Mutating a minibinder against a plant transcription-repair-coupling factor domain protein

The starting design is a 69-residue minibinder: MSKKMKKKFILFDIFLYFLNDDDDVTDEDMETLVKMVEEGKSSEEIADYFRKNGKLGSLDLLFIFFKAN

Its target is a transcription-repair-coupling factor C-terminal domain-containing protein from Mesangiospermae, possibly a single domain of it: MVDQFRLKPIPYKDVQLDINISPHLSSEYISYLENPVELLNEAAQAAEQDIWNLMQFTEDLRRQYGKEPRDMELLLKKLYVRRMAADLGISRIYPSGKMIIMKTNMSRKVFRLMEETMASETHRNSLSFTGKEIKSLVGISKKTYIWERRE

Co-folded model of the target and the binder:
């Protein structure tokens, strides 16, 4: 009964993010960081704990080193995507043709409620539900997908 | 639908901004989102603001959303 109306979180480590995202931090930025290996380990550990720890890490990073460059922003986005997917019950994200496919534990009833409640009309018009997957057309097919290309 | 559930659906919207990274969202837009959520504005009112004024970077949007709640 209650399950039918809930987004059920899954463990962060169980999220399979099959998007070919390989952000490369520039040598210039890496040399600016005091201890880049430990910093990246801290980011990953924060993401595994919860969204608040990841946000705290991001604020601390900005306080110590200033606004992160695009390469670091993309690395953080990958962590946030995996963290949010876990919180939203999305167990796998992968591209398929012109779409992004999200494996979900969401019921069709919850999907319909979400669709009625979502803020973006573009998002509402781009989504479809197949029982265990949400398919999105908006992400890959509109523009250069920056997750795989630096802008 | 509970207030907690509505917040999760807004989170899914933000999540899609992350995935789409079709962003021209500014810090100002994120501040407005937070303000609107705090004022109890509906998801539709927030969406209208975004349509009218544009763009939130997905990372900055997420920050403002969580800090408001």
């Amino acid at each position: 009964m209650v399950d039918q109306f809930r987004l059920k979180p899954i463990p962060y480590k169980d999220v399979q993010l099959d998007i070919n995202i390989s952000p490369h931090l520039s040598s210039e930025y890496i040399s600016y960081l005091e201890n880049p290996v430990e910093l990246l380990n801290e980011a990953a550990q924060a993401a595994e704990q919860d969204i608040w720890n990841l946000m705290q890490f991001t604020e601390d990073l900005r306080r110590q080193y200033g606004k992160e460059p695009r390469d670091m922003e993309l690395l953080l986005k990958k962590l946030y995507v995996r963290r949010m997917a876990a919180d939203l019950g999305i167990s796998r994200i992968y591209p398929s043709g012109k779409m992004i496919i999200m494996k979900t534990n969401m019921s069709r009833k919850v999907f319909r409620l979400m669709e009625e409640t979502m803020a973006s009309e573009t998002h509402r018009n781009s989504l479809s539900f197949t029982g265990k997957e949400i398919k999105s057309l908006v992400g890959i097919s509109k523009k250069t997908y920056i997750w795989e290309r630096r802008e | 639908m509970s207030k907690k559930m509505k917040k999760k659906f807004i989170l899914f919207d933000i999540f899609l901004y992350f995935l789409n990274d079709d962003d021209d969202v500014t810090d100002e837009d994120m501040e407005t989102l937070v303000k609107m959520v705090e004022e109890g504005k509906s998801s539709e009112e927030i969406a209208d603001y975004f349509r009218k004024n544009g763009k939130l970077g997905s990372l900055d949007l997420l920050f403002i959303f969580f800090k408001a709640n």

The binder's first helix lays F9, F12, F15 and F18 along a largely hydrophobic target surface that includes V81, M84, M102 and M114, while its D13 and N20 form hydrogen bonds around target H123. An acidic loop follows and meets basic target residues. The second helix rests on target I51, W52, M55 and Y80.

Every structure and outcome here reflects a computed picture of the interface, not an experiment. Each candidate mutates the reference, meaning the best binder so far, and is compared with it.

What does F18L/L59E do, given that F18 lies against target K77, Y80, V81 and M84, and L59 in the second helix touches Y80? The predicted effect is neutral. L18 keeps only V81 and M84, while E59 forms a salt bridge with target R62. The new charge pair may offset the lost packing.

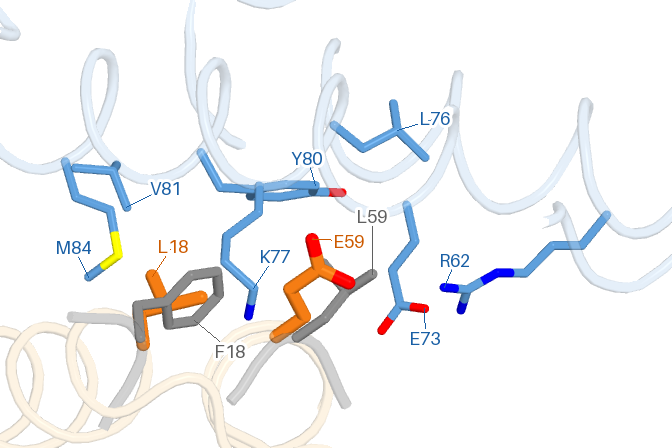
F18L/L59E is shown near target R62, Y80, V81 and M84, with old side chains in gray, new ones in orange and target residues in blue. The close-ups each come from a single predicted structure, whose polar contacts are dashed; some don't hold up in repeat predictions, and the text doesn't count them.

D13 touches target M118 and A119 and hydrogen-bonds to H123 and the backbone of A119 and S120, while F18 covers the patch around Y80. How does D13I/F18Y fare? It is predicted to impair binding severely. The candidate cannot be placed reliably, so its contacts are unknown. Isoleucine's side chain cannot form hydrogen bonds, a plausible cause, although the added hydroxyl of Y18 may contribute.

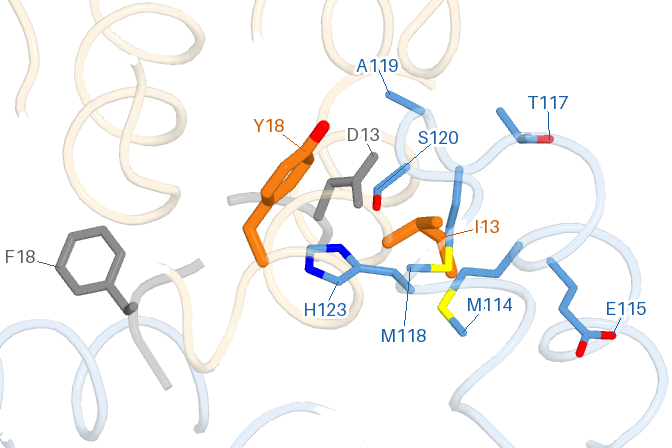
D13I/F18Y is laid onto the reference pose, with target M118, A119, S120 and H123.

What follows from L16Y/A47R, where L16 contacts target M102, H123 and L127, and loop residue A47 touches A119? Predicted binding is about the same. Y16 trades M102 for M118 and hydrogen-bonds to target S126 and S136, while R47 finds no lasting partner. Binder D13 loses its bond to H123, so gains and losses may cancel.

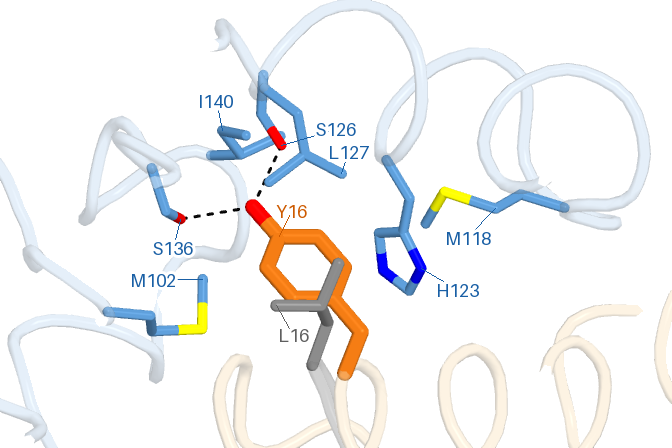
L16Y is shown among target M102, H123, S126, L127 and S136.

Y17 leans on target H123, and F63 on M55, T58 and E59. What happens with Y17W/F63Y? The predicted effect is negative. W17 still meets H123, and Y63 hydrogen-bonds to E59 but leaves T58. The hydroxyl may draw the ring out of its seat, though the bulkier W17 cannot be excluded.

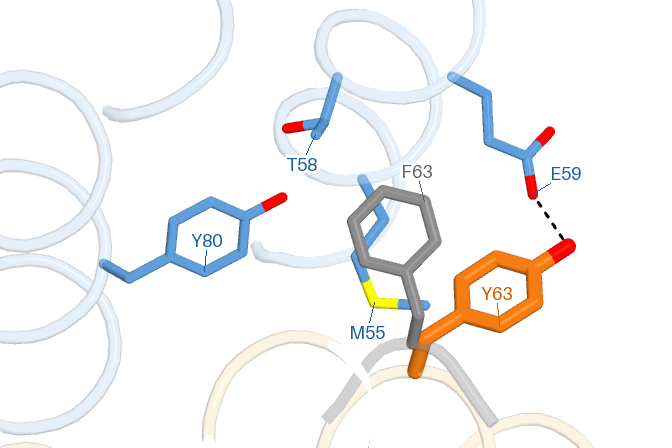
F63Y appears beside target M55, T58, E59 and Y80.

What comes of D21G, which removes a loop side chain that forms salt bridges with target R70 and K77 and touches I146? Little changes in predicted binding. G21 only grazes I146. The salt bridges probably contribute little overall, as is common where water competes for charged groups.

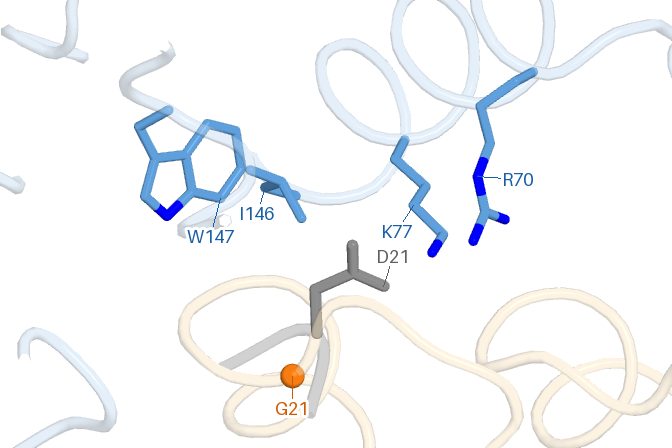
D21G is shown with target R70, K77, I146 and W147.

L11 in the first helix rests on target M84 and L88, and loop residue D22 pairs with a target lysine. How does L11K/D22S compare? The predicted effect is neutral. K11 hardly reaches M84 and L88, and S22 has no stable contact. Binder I14 now meets M84, perhaps covering for the lost leucine.

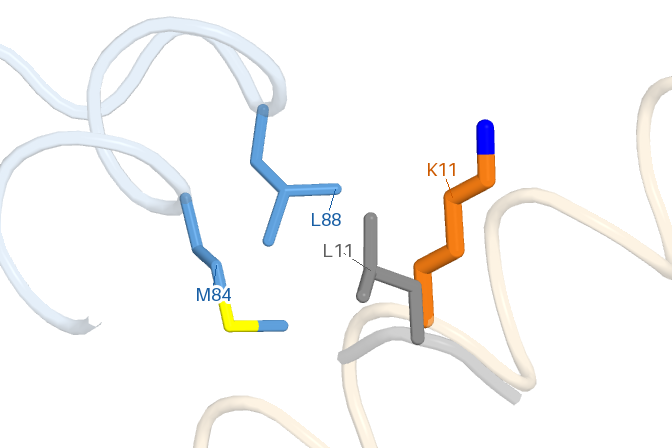
L11K appears next to target M84 and L88.

What about L11I/D21W, replacing that same leucine and the aspartate paired with target R70 and K77? Binding is predicted to stay much as it is. I11 retains L88, and W21 lies against target L74, K77 and I146. With aspartate, glycine and tryptophan faring alike, position 21 seems permissive.

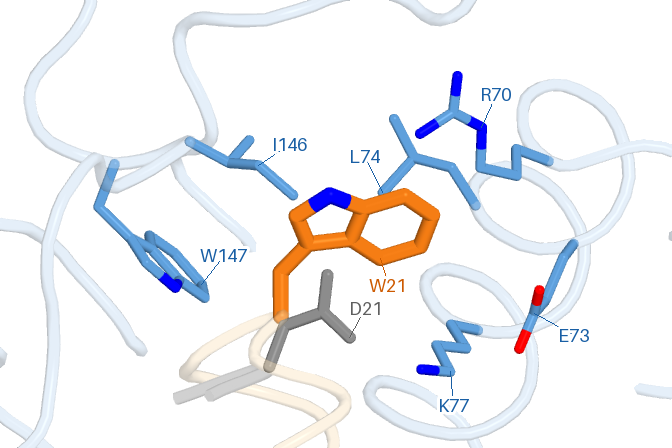
D21W is shown among target R70, L74, K77 and I146.

How does D13Y/F63V turn out, altering the residue bonded to target A119, S120 and H123 and the ring over M55, T58 and E59? The pair is predicted to impair binding. Y13 touches M118 without any of the hydrogen bonds, and V63 only skims its patch. Lost polar bonds, an undersized valine or both could be responsible.

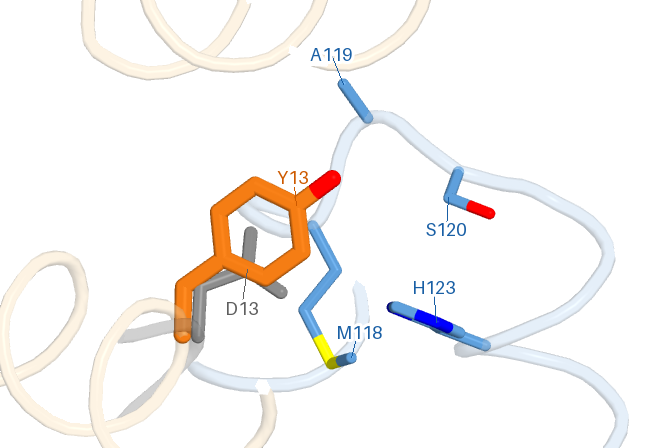
D13Y is shown with target M118, A119, S120 and H123.

What does Y17Q do in place of the ring resting on target H123? It leaves predicted binding essentially unchanged. Q17 makes only glancing contact with the histidine, which suggests that aromatic packing here is dispensable.

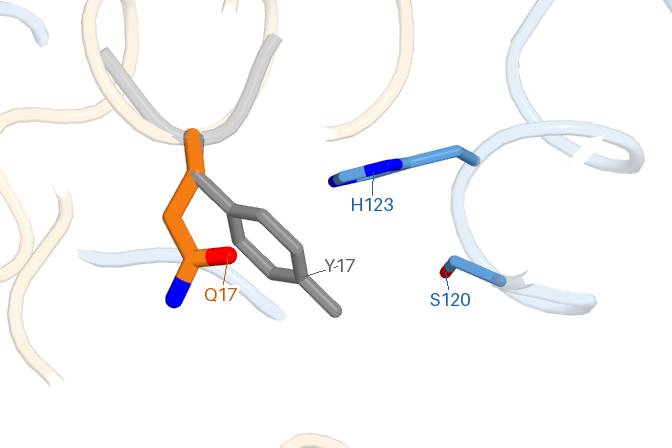
Y17Q appears near target S120 and H123.

Loop residue D23 pairs with target K77 but sits near the like-charged E73, and L11 touches M84 and L88. What is the effect of L11M/D23F? The prediction is negative. M11 keeps both contacts, whereas F23 lies against K77 without a salt bridge, and binder D21 loses its pairing with R70. Reduced charge complementarity in the loop seems the likelier cause, though neither mutation is tested alone.

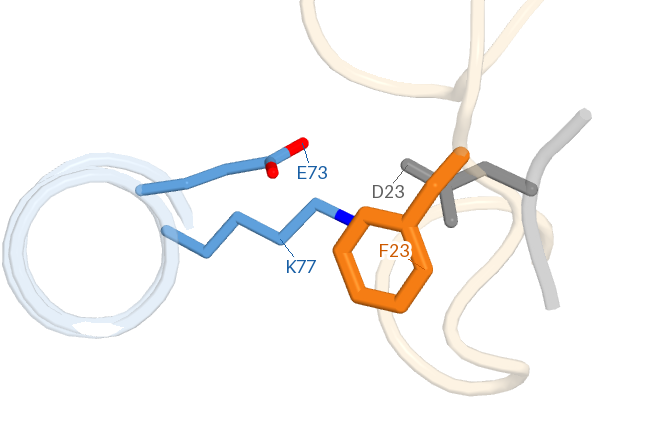
D23F is shown with target E73 and K77, the old binder laid onto the new pose.

F12 sits among hydrophobic target residues including L88, I90, M102, M114 and M118. How does F12L fare? This mutation is predicted to impair binding. L12 reaches only M114 and M118. Leucine is also hydrophobic, but it is apparently too small to fill the pocket.

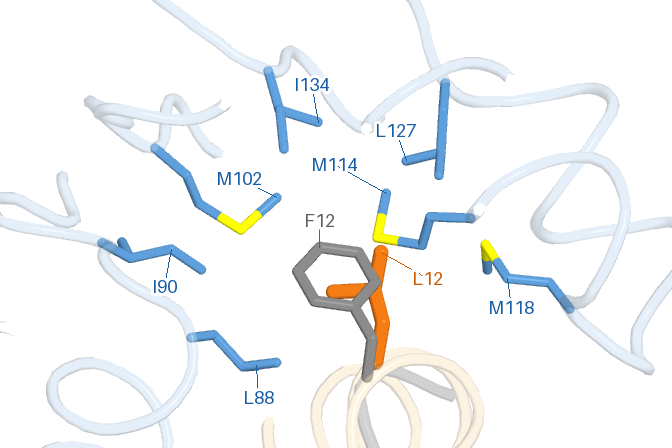
F12L is shown amid target L88, I90, M102, M114 and M118.

What happens with the same exchange in the second helix, F63L, where the ring contacts target M55, T58 and E59? The predicted effect is positive, and this candidate replaces the starting design as the reference. L63 keeps M55 and T58, binder L59 gains target L76, and binder D60 forms a salt bridge with target K67. Leucine may let the helix settle while still making the contact that valine nearly loses.

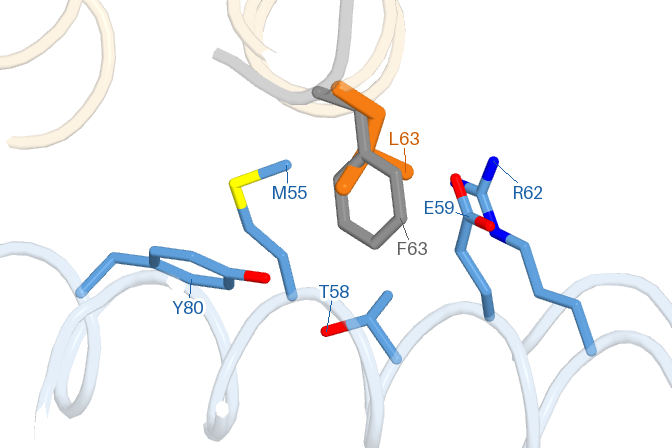
F63L appears beside target M55, T58, E59 and R62.

In this reference, D13 still hydrogen-bonds to target A119, S120 and H123. What does D13P do? The predicted effect is strongly negative. P13 touches only target T117, and binder M5, K8 and F9 each lose a contact. Proline removes the hydrogen bonds and probably distorts the first helix as well.

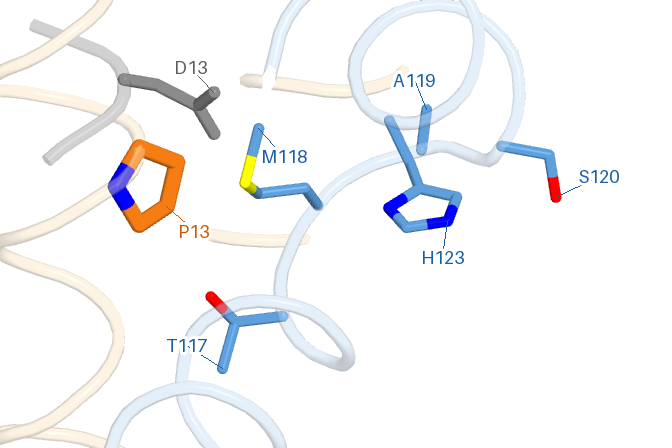
D13P is shown with target T117, A119, S120 and H123.

K6 in the first helix now touches target T117, and loop residue D27 hydrogen-bonds to S120, T122 and the backbone of E121 and T122. How does K6R/D27E compare? It is predicted to impair binding, although both charges are preserved. R6 keeps T117, but E27 makes no steady contact. Those bonds likely depend on aspartate's shorter reach, though a role for K6R remains possible.

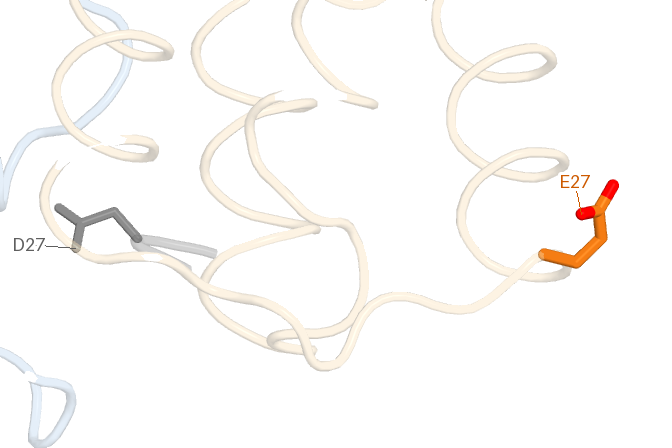
D27E is shown with the old binder laid onto the new pose.

What results from L11Q/L63Y, with L11 resting on target M84, and L63 on M55 and T58? A large negative effect is predicted. Q11 touches L88 instead, and Y63 again gives up T58 and bonds to E59. Binder S58, L59 and D60 lose contacts with target K77, L76 and R62, respectively. Tyrosine may unseat the second helix, and the polar Q11 could add to the cost.

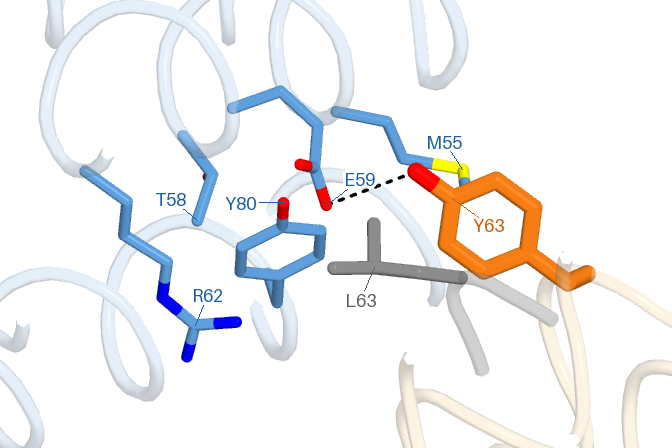
L63Y appears beside target M55, T58, E59 and R62.

F12 fills its pocket by target L88 and M102, and F15 contacts V81, M84, A85, I90, I93 and M102. What does F12L/F15Y do? The combination is predicted to impair binding. L12 again holds only M114 and M118, and Y15 loses A85 and I93. Since F12L was unfavorable alone, the separate effect of F15Y is unclear.

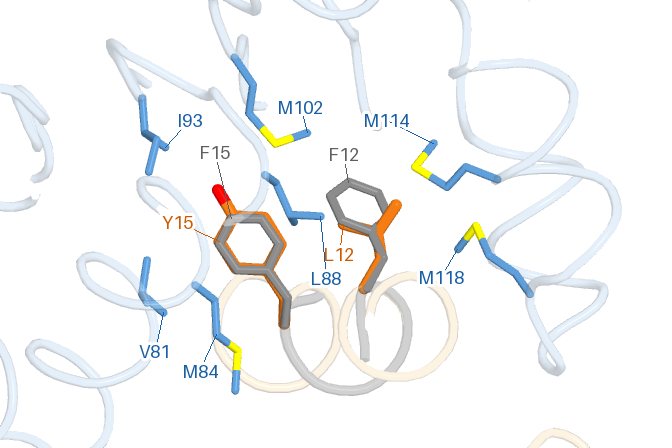
F12L/F15Y is shown among target V81, M84, I93, M102, M114 and M118.

How does D21G/F66L fare, given D21's salt bridges to target R70 and K77, and the second helix's F66 lying on I51, W52 and M55? It is predicted to improve binding, and both mutations join F63L in the reference. G21 brushes the target near K143, L66 keeps I51 and M55, and binder K67 gains contact with M55. D21G alone was neutral in the starting design, which points tentatively to a better fit of the smaller L66.

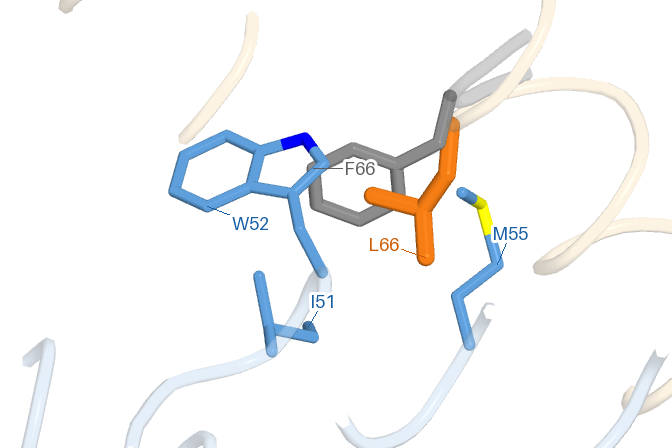
F66L is shown against target I51, W52 and M55.

L11 now only grazes target M84, and N20, at the end of the first helix, shares a backbone hydrogen bond with T144. What comes of L11M/N20E? The predicted effect is positive, and the reference takes on both mutations. M11 reaches target I51, while E20 keeps a backbone bond to T144, hydrogen-bonds to H123 and touches V138. Added reach may help at either position, and the credit cannot be divided.

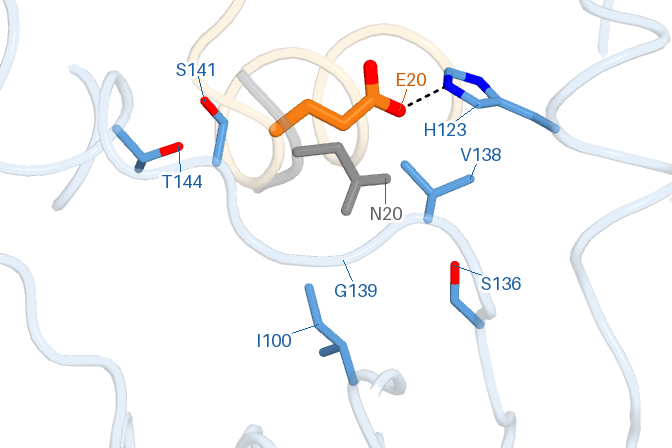
N20E appears among target H123, V138, G139 and T144.

What does K8G/E20D do, where K8 in the first helix touches target L7, and E20 engages H123, V138 and T144? This candidate is predicted to impair binding. G8 scarcely meets L7 and L88, and D20 loses the hydrogen bonds and only skims the stretch from V138 to T144. Aspartate may be poorly placed to bond with H123, and glycine may loosen the helix.

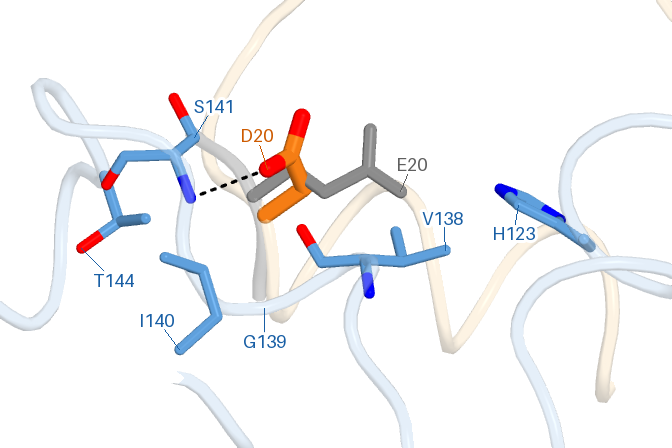
E20D is shown with target H123, V138, S141 and T144.

The best design overall carries L11M/N20E/D21G/F63L/F66L. Together these mutations are predicted to improve binding greatly over the start, and the interface is modelled with confidence. Its sequence is: MSKKMKKKFIMFDIFLYFLEGDDDVTDEDMETLVKMVEEGKSSEEIADYFRKNGKLGSLDLLLIFLKAN

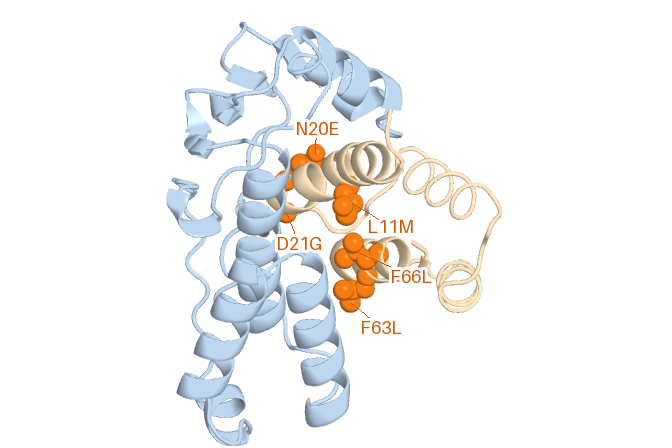
The final complex is shown with the target in pale blue, the binder in pale orange and side chains that differ from the start as orange spheres.

Against this target, the predictions favor a first helix with a broad hydrophobic face, here F9, F12, F15 and F18. The clearest case is binder position 12, where phenylalanine fills the pocket by target L88, M102, M114 and M118 better than leucine. On the second helix they favor leucine over phenylalanine at 63, and probably at 66, facing the patch around target M55.

They also favor acidic side chains of suitable length around target A119 to H123. Every candidate that replaces binder D13 fares worse, and paired mutations suggest aspartate at 27 and glutamate at 20. Binder D23 seems worth keeping opposite target K77. Positions 17 and 21 are more forgiving, while methionine at 11 appears in both a gain and a loss, leaving its own value uncertain.

The predictions argue against removing the hydrogen bonds at binder position 13, particularly with proline, and against shrinking F12. With less certainty, because other mutations came along, they also disfavor tyrosine or valine at 63 and glycine at 8 within the first helix.